# Design review of a minibinder against a Clostridium HipA N-terminal subdomain 1 domain-containing protein

Target sequence: MIDKYVLMCRDVPVGDLVYDTNTRKFRFAKYDSIKDRKYLPLGMYTLENWNIDYQPTHDDIVFWLKDRVVPKERANIDDILRAMGLIDYDFWELCRRTRAMCMEDYFWLSKGEKYEEVHLRHLAEHNRINETPIPFEAIPYPS

Starting binder, 64 residues: MSEELREKIRGLFEDVNLESKEEVRGQRNQARRYAKKKVEDPGLLKEILDEIQELYEEFAARFN

Co-folded model of the target and the binder:
């Protein structure tokens, strides 16, 4: 089974991010149209490999995704999970619901949404993306 | 901090077409998060975060 999202920077599509639920492996394929390194998220691209020709590995993608979810040790984590219909902490299930949104940067994972539908003002007013409940507290704030 | 690392950190701001203060802030935030995850030595981390903040101020000022 394949779970596919488009990595976006605001409304600019950057590439396909794919998760295979059978192998539990992520893949990322940047679009050829992306030439500026500002569209290459740091974490998925390393400081040493921050260039348009680098192919992020599974581990690179996991590193980036884990940094885009609230930490497991957060005091209200069970309330956050319950609000999103989750029983157990899983960074990918969290990312799927929040679209990997993070305070103060513009990267996110689209399943057909536009940035206006997921930006933080919209989320703060509606506490959902489409029909999925998303508490604002599920969005990590940069420290 | 080595001069090589300092040049790489500067490149995060200089080698891209940042078109607004918001984009500069985004780079700062990404750089800070990355450094906090990768750098174990607290003294080196402080030097890196200070450098990132100085670069943020330098590049953000271009949009005043």
């Amino acid at each position: 089974m394949i779970d596919k999202y488009v990595l976006m920077c605001r409304d600019v599509p950057v590439g396909d991010l794919v998760y295979d639920t059978n192998t539990r492996k992520f893949r990322f394929a940047k679009y050829d149209s992306i030439k500026d390194r500002k569209y290459l998220p740091l974490g998925m691209y390393t400081l040493e490999n921050w260039n348009i020709d680098y192919q992020p590995t599974h581990d690179d993608i996991v590193f980036w995704l884990k940094d885009r979810v609230v930490p497991k040790e957060r005091a209200n984590i069970d309330d956050i999970l319950r609000a999103m219909g989750l029983i157990d902490y899983d960074f990918w299930e969290l990312c799927r619901r929040t679209r990997a949104m993070c305070m103060e940067d513009y990267f996110w994972l689209s399943k057909g949404e536009k940035y206006e539908e997921v930006h933080l003002r919209h989320l703060a007013e509606h506490n959902r993306i489409n029909e999925t409940p998303i508490p604002f507290e599920a969005i990590p704030y940069p420290s | 901090m080595s001069e090589e690392l300092r040049e790489k950190i500067r490149g995060l701001f200089e080698d891209v077409n940042l078109e607004s203060k918001e984009e500069v802030r985004g780079q700062r935030n990404q750089a800070r998060r990355y450094a906090k995850k990768k750098v174990e030595d607290p003294g080196l981390l402080k030097e890196i975060l200070d450098e990132i903040q100085e670069l943020y101020e330098e590049f953000a000022a271009r949009f005043n």

The site on the target combined a hydrophobic patch (Leu42, Leu47, Trp50 and Phe63) with basic residues (Arg37, Lys38 and Arg121) and acidic ones (Asp67 and Glu104). The binder met it with its first two helices and the loop between them. None of these binders was made or assayed, and all structures and binding effects were computed. Each mutant carried one edit and was compared with the reference, the best design up to that point.

Mutant 1. Changing Leu5 to Pro, in the binder's first helix, was predicted to impair binding. The leucine had only grazed target Leu47, and the proline made no lasting contact. With so little lost at the interface, the likelier cause was proline's tendency to disrupt a helix. The starting design remained the reference.

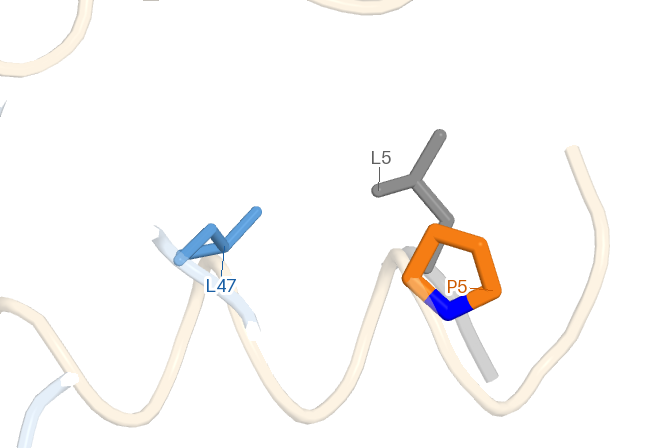
Leu5 to Pro beside target Leu47, with the old side chain in gray, the new one in orange and the target in blue. The close-ups each come from a single predicted structure, whose polar contacts are dashed; the description keeps to bonds found in a majority of the models.

Mutant 2. With Lys8 to Arg, also in the first helix, predicted affinity increased. The lysine had rested against target Leu47, and the arginine kept that contact while extending to target Glu48. Its longer reach and broad guanidinium group probably covered this loop better, although no salt bridge appeared. This mutant became the reference.

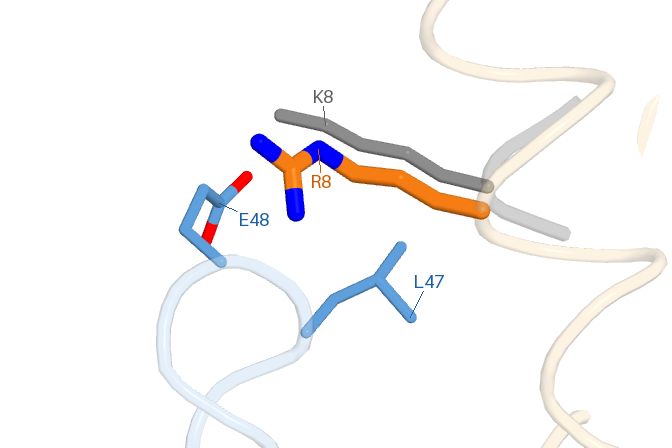
Lys8 to Arg with target Leu47 and Glu48.

Mutant 3. Arg33 to Met, in the binder's second helix, was predicted to destabilize the complex. The arginine had formed salt bridges with target Asp67 and Glu104 and a hydrogen bond to the Asp67 backbone. Methionine instead lay against target Cys102 and Pro142, and binder Lys37 also lost its salt bridge to Asp67. Nonpolar contact was apparently a poor substitute for charge pairing here, and the edit was dropped.

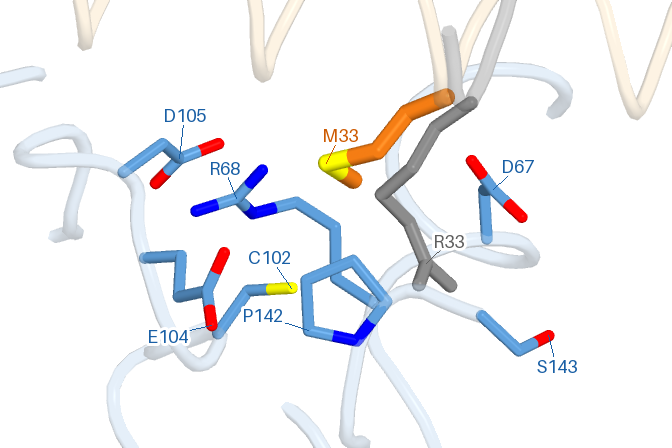
Arg33 to Met among target Asp67, Cys102, Glu104 and Pro142.

Mutant 4. Arg25 to Glu, in the second helix, was predicted to boost binding. The arginine had placed a positive charge close to target Arg121, whereas the glutamate formed a salt bridge with it. Turning repulsion into attraction was the most plausible source of the gain. Nearby, binder Glu23 acquired a salt bridge to target Arg10 and lost its packing against target Lys38. The edit joined Arg8 in the reference.

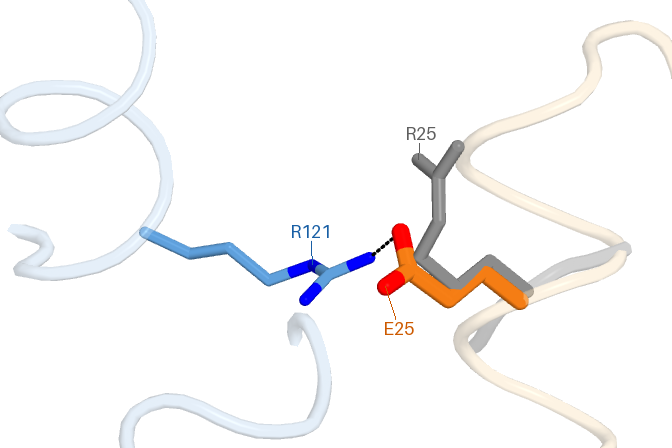
Arg25 to Glu with target Arg121.

Mutant 5. Changing the binder's Lys37 to Arg, farther along the second helix, was predicted to improve binding. Both side chains lay against target Phe63 and Asp67, but the arginine traded the lysine's salt bridge to Asp67 for a hydrogen bond to the Phe63 backbone. Binder Arg8 and Arg33 also gained hydrogen bonds, to the backbones of target Leu47 and Tyr141 respectively, so the benefit may have been spread across the interface. The edit was carried forward with Arg8 and Glu25.

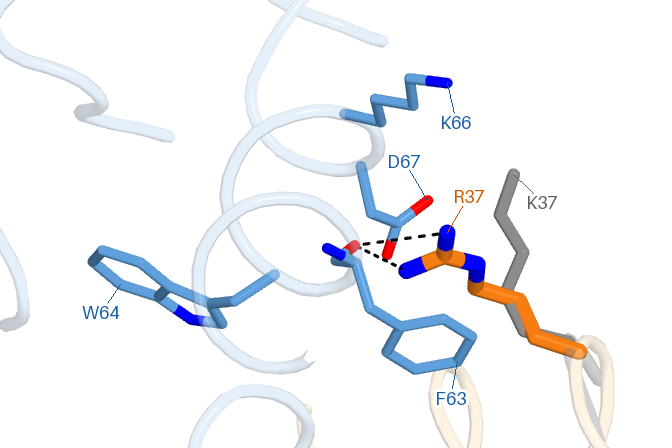
Binder Lys37 to Arg with target Phe63, Trp64, Lys66 and Asp67.

Mutant 6. Gly26 to Asn, in the second helix, left predicted affinity essentially unchanged. Where glycine had skimmed target Glu104, Asp105 and Arg121, asparagine fitted against Asp105 and hydrogen-bonded to Arg121. Losses elsewhere may have offset this, among them the hydrogen bonds from binder Glu22 to target Arg121 and from binder Arg8 to target Leu47. The reference kept its glycine.

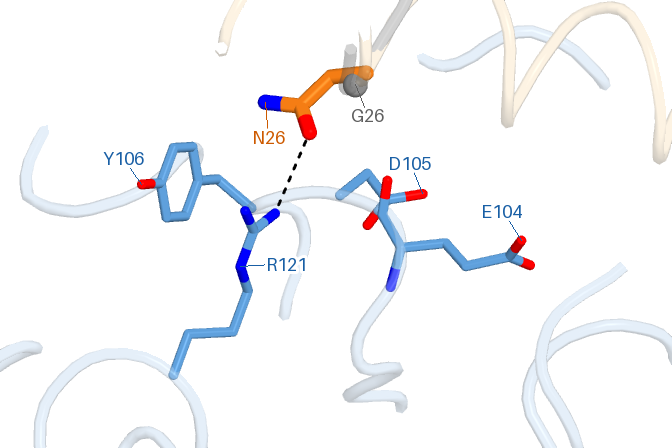
Gly26 to Asn near target Glu104, Asp105, Tyr106 and Arg121.

Mutant 7. Gly11 to Glu, in the first helix, was predicted to have little effect on binding. The glycine had been in faint contact with target Trp50. In the mutant, the backbones of binder Glu11 and Glu14 hydrogen-bonded to target Arg37, while binder Asp15 lost its salt bridge to that residue and binder Val16 no longer leaned on it. The target arginine seemed simply to have changed partners, and the edit was not kept.

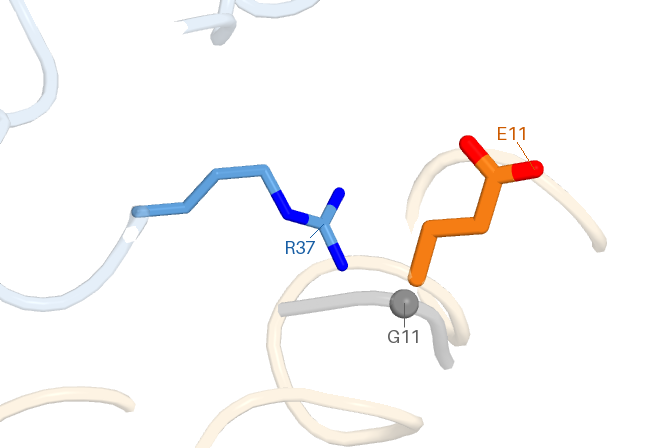
Gly11 to Glu with target Arg37.

Mutant 8. With Arg33 to Phe, predicted affinity decreased sharply. The binder's arginine had paired with target Asp67 and Glu104, hydrogen-bonded to the Asp67 and Tyr141 backbones, and touched Ser143. The phenyl ring only rested against Glu104. Binder Arg37 picked up a salt bridge to Asp67, but binder Leu18 and Glu22 lost contacts. Like methionine, phenylalanine lacked the charge, and its rigid bulk may have added to the cost. Arg33 stayed.

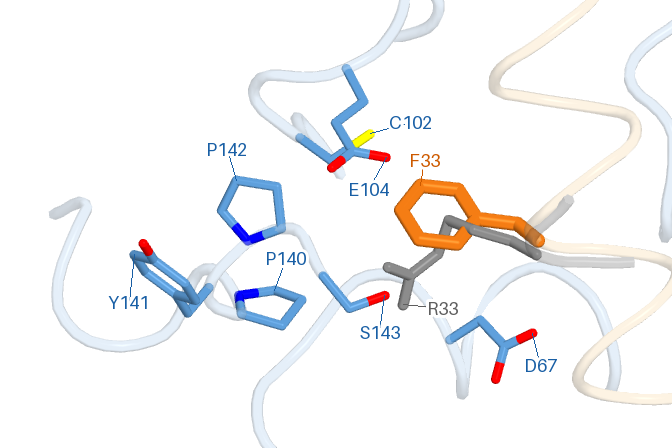
Arg33 to Phe among target Asp67, Glu104, Tyr141 and Ser143.

Mutant 9. Shortening Glu22 to Asp, in the second helix, made no appreciable difference to predicted binding. Both residues sat against target Tyr106. The aspartate lost the backbone hydrogen bond to target Arg121 and lay near the like charge of target Glu125, while binder Glu23 lost its salt bridge to target Arg10. These changes looked unfavorable, so the contacts did not explain the neutral result. The reference stood.

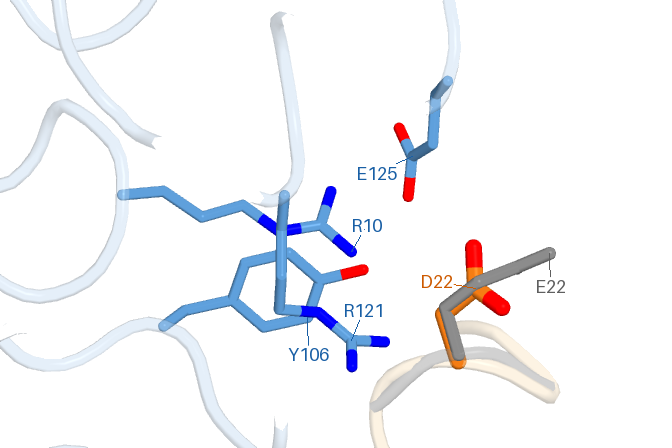
Glu22 to Asp with target Arg10, Tyr106, Arg121 and Glu125.

Mutant 10. Arg33 to Thr was predicted to diminish binding. Threonine touched target Asp67 but reproduced none of the arginine's salt bridges or hydrogen bonds, and a new salt bridge from binder Arg37 to Asp67 did not make up the difference. A small polar residue had now fallen short alongside the nonpolar ones, suggesting that this position needed reach and positive charge. The edit was discarded.

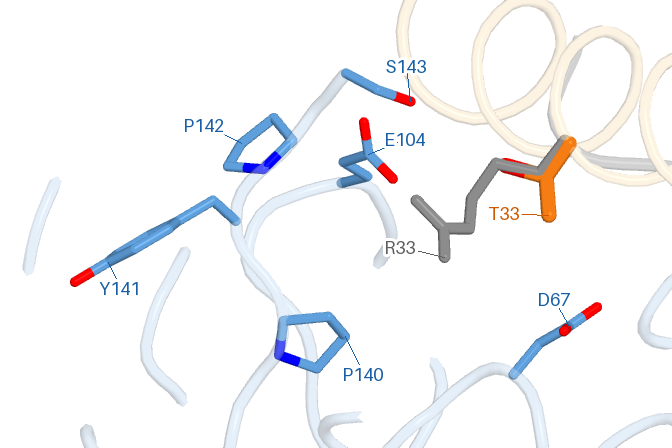
Arg33 to Thr with target Asp67, Glu104, Tyr141 and Ser143.

Mutant 11. Val16 to Tyr, in the binder's loop, was predicted to destabilize the complex severely. Valine had nestled among target Arg37, Lys38 and Trp50. Tyrosine still touched Arg37 and Trp50 and added hydrogen bonds to both, but no longer met Lys38. Binder Asn17 lost its backbone hydrogen bond to target Asp36, binder Leu18 left target Lys38, and binder Arg8 lost its hydrogen bond to target Leu47. The large ring probably unseated the loop, and valine was retained.

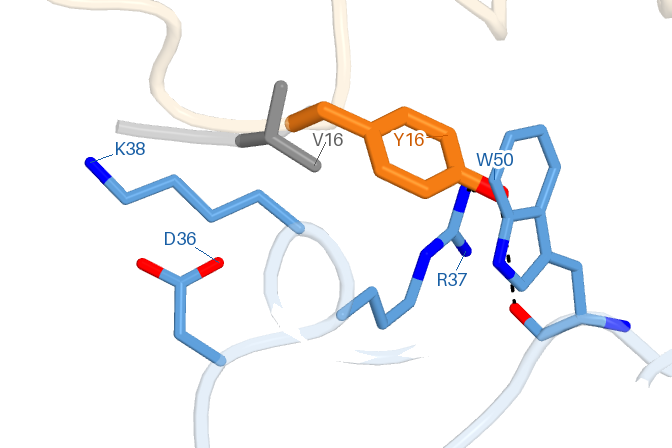
Val16 to Tyr among target Asp36, Arg37, Lys38 and Trp50.

Mutant 12. Changing the binder's Arg37 to Gly lowered predicted affinity. Glycine kept only a trace of contact with target Phe63, giving up the hydrogen bond to its backbone and the contact with target Asp67. Binder Arg8, Asn17 and Leu18 also lost interactions, and binder Arg33 sat near the like charge of target Arg68. Both the missing side chain and a more flexible helix could have contributed. The reference was unchanged.

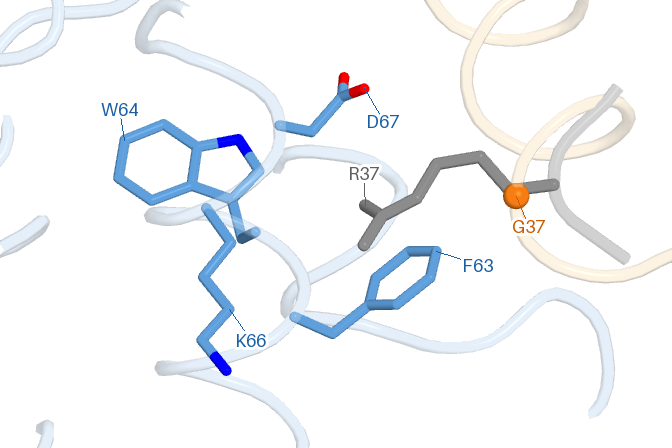
Binder Arg37 to Gly with target Phe63 and Asp67.

Mutant 13. Leu18 to His, in the loop, was predicted to be roughly neutral for binding. Histidine lay along target Lys38 as leucine had, suggesting that this contact did not require an aliphatic side chain. Binder Asn17 gained a hydrogen bond to target Asp36, while binder Arg8 lost its bond to the target's Leu47 backbone. The edit was not adopted.

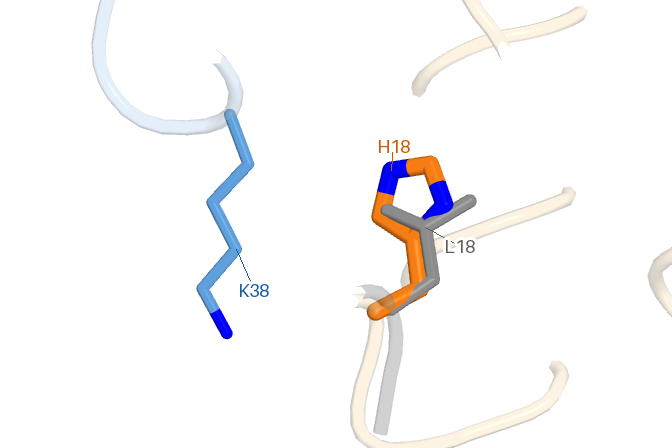
Leu18 to His beside target Lys38.

Mutant 14. Replacing the binder's Arg37 with Leu was predicted to impair binding. Leucine preserved the contact with target Phe63 and Asp67 but could not hydrogen-bond to the Phe63 backbone. Binder Glu22, Glu23 and Gln30 also lost interactions with target Arg121, Arg10 and Asp105 respectively. Lysine, glycine and leucine all lacked the bond to Phe63, which suggested that it contributed to arginine's advantage. The arginine stayed.

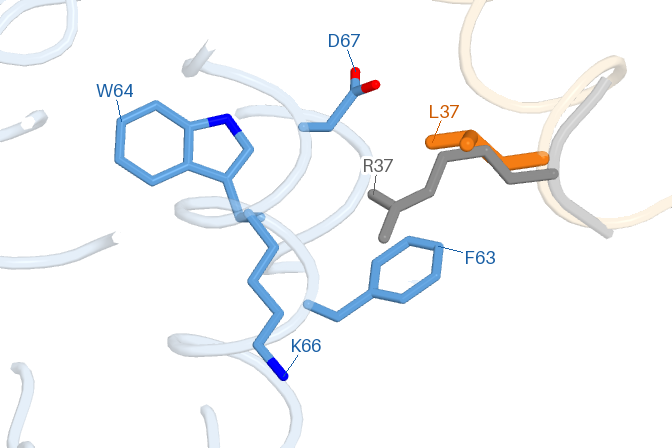
Binder Arg37 to Leu with target Phe63 and Asp67.

Mutant 15. Changing the binder's Lys38 to Trp, in the second helix, was predicted to diminish binding. The lysine had lain against target Phe63, whereas the tryptophan met target Leu47 instead. The bulky indole may have been unable to fit beside Phe63, and its new hydrophobic contact apparently did not compensate. The edit was set aside.

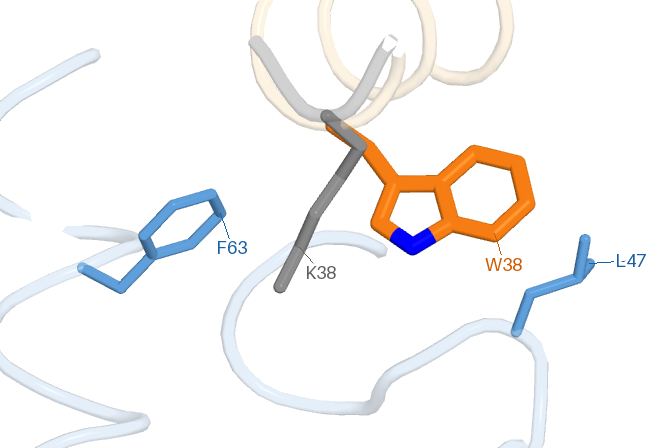
Binder Lys38 to Trp with target Leu47 and Phe63.

Mutant 16. After Ala35 to Leu, in the second helix, predicted affinity held about level. Alanine had made no persistent contact with the target, and leucine only brushed target Leu47. The position was probably too peripheral for the added hydrophobic surface to count, and the reference kept alanine.

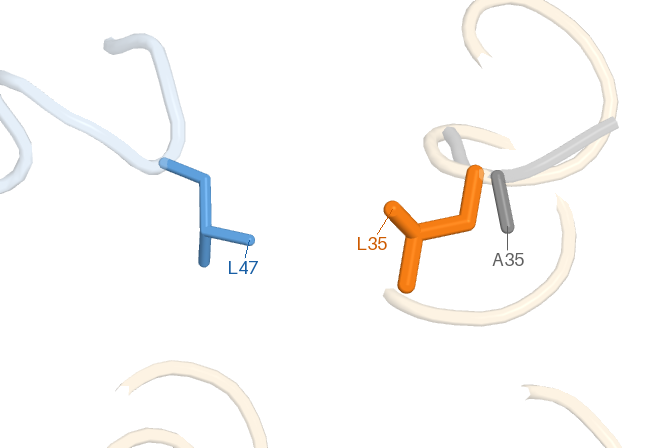
Ala35 to Leu near target Leu47.

Mutant 17. Asp15 to Gln, in the loop, was predicted neither to improve nor to impair binding noticeably. The aspartate had rested against target Arg37 and formed a salt bridge with it, which the glutamine replaced with a hydrogen bond. A neutral polar partner seemed sufficient, in keeping with mutant 7, where the same salt bridge was lost at no net cost. The edit was not carried forward.

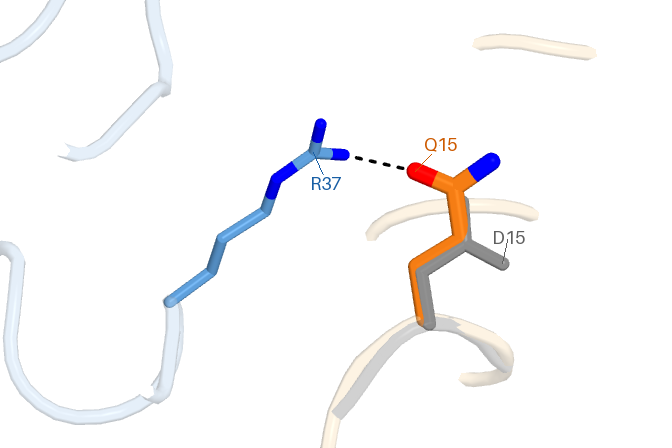
Asp15 to Gln with target Arg37.

Mutant 18. Changing the binder's Lys38 to Val left the predicted stability of the complex much the same. Valine maintained the lysine's contact with target Phe63. Together with the tryptophan result, this suggested that fitting against Phe63 mattered more here than positive charge. The reference again stood.

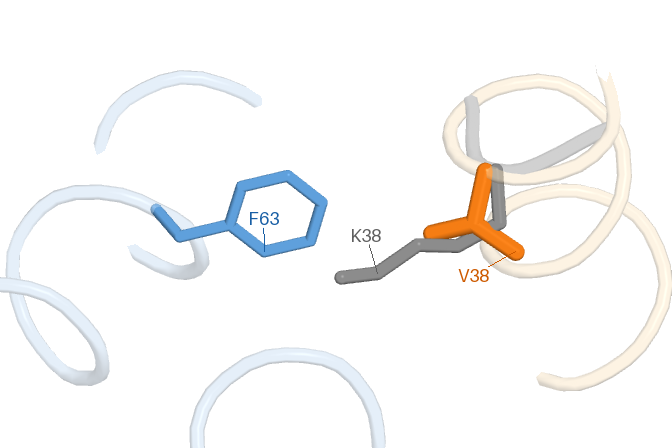
Binder Lys38 to Val beside target Phe63.

The best design was mutant 5, which combined Lys8 to Arg, Arg25 to Glu and Lys37 to Arg. Its predicted binding was far stronger than that of the starting design, and its interface was modelled with confidence.

Final sequence: MSEELRERIRGLFEDVNLESKEEVEGQRNQARRYAKRKVEDPGLLKEILDEIQELYEEFAARFN

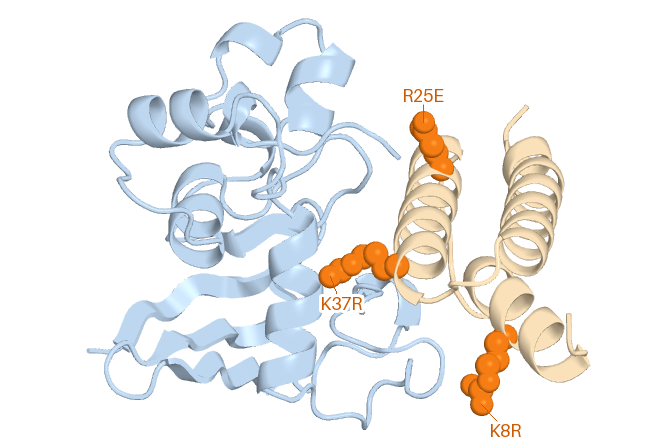
The final complex, with the target in pale blue, the binder in pale orange and the side chains that differ from the start as orange spheres.

For this target, the predictions favored long, basic side chains that could also reach backbone groups. The clearest case was binder Arg33, which paired with target Asp67 and Glu104. Arginine was also preferred to lysine at binder position 37, against target Phe63, and at position 8, against target Leu47 and Glu48. Binder position 25 called for the opposite charge, a glutamate facing target Arg121.

The hydrophobic patch was covered by binder Leu12, on target Leu42, Leu47 and Trp50, and by binder Tyr34, which spanned target Leu42, Leu47 and Phe63. Binder Gln30 hydrogen-bonded to the target's Leu42 backbone. These residues were never edited, so their importance was inferred from contacts alone. Around them, the predictions favored a compact valine at binder position 16 and a side chain that stayed against target Phe63 at position 38, whether lysine or valine.

The predictions argued against uncharged residues at binder positions 33 and 37, a positive charge at 25, large aromatics at 16 and 38, and proline at position 5 in the first helix. The edits tried at binder positions 11, 15, 18, 22, 26 and 35 were tolerated without predicted gain. New contacts alone were a poor guide, and the predictions favored those that left the rest of the interface largely in place.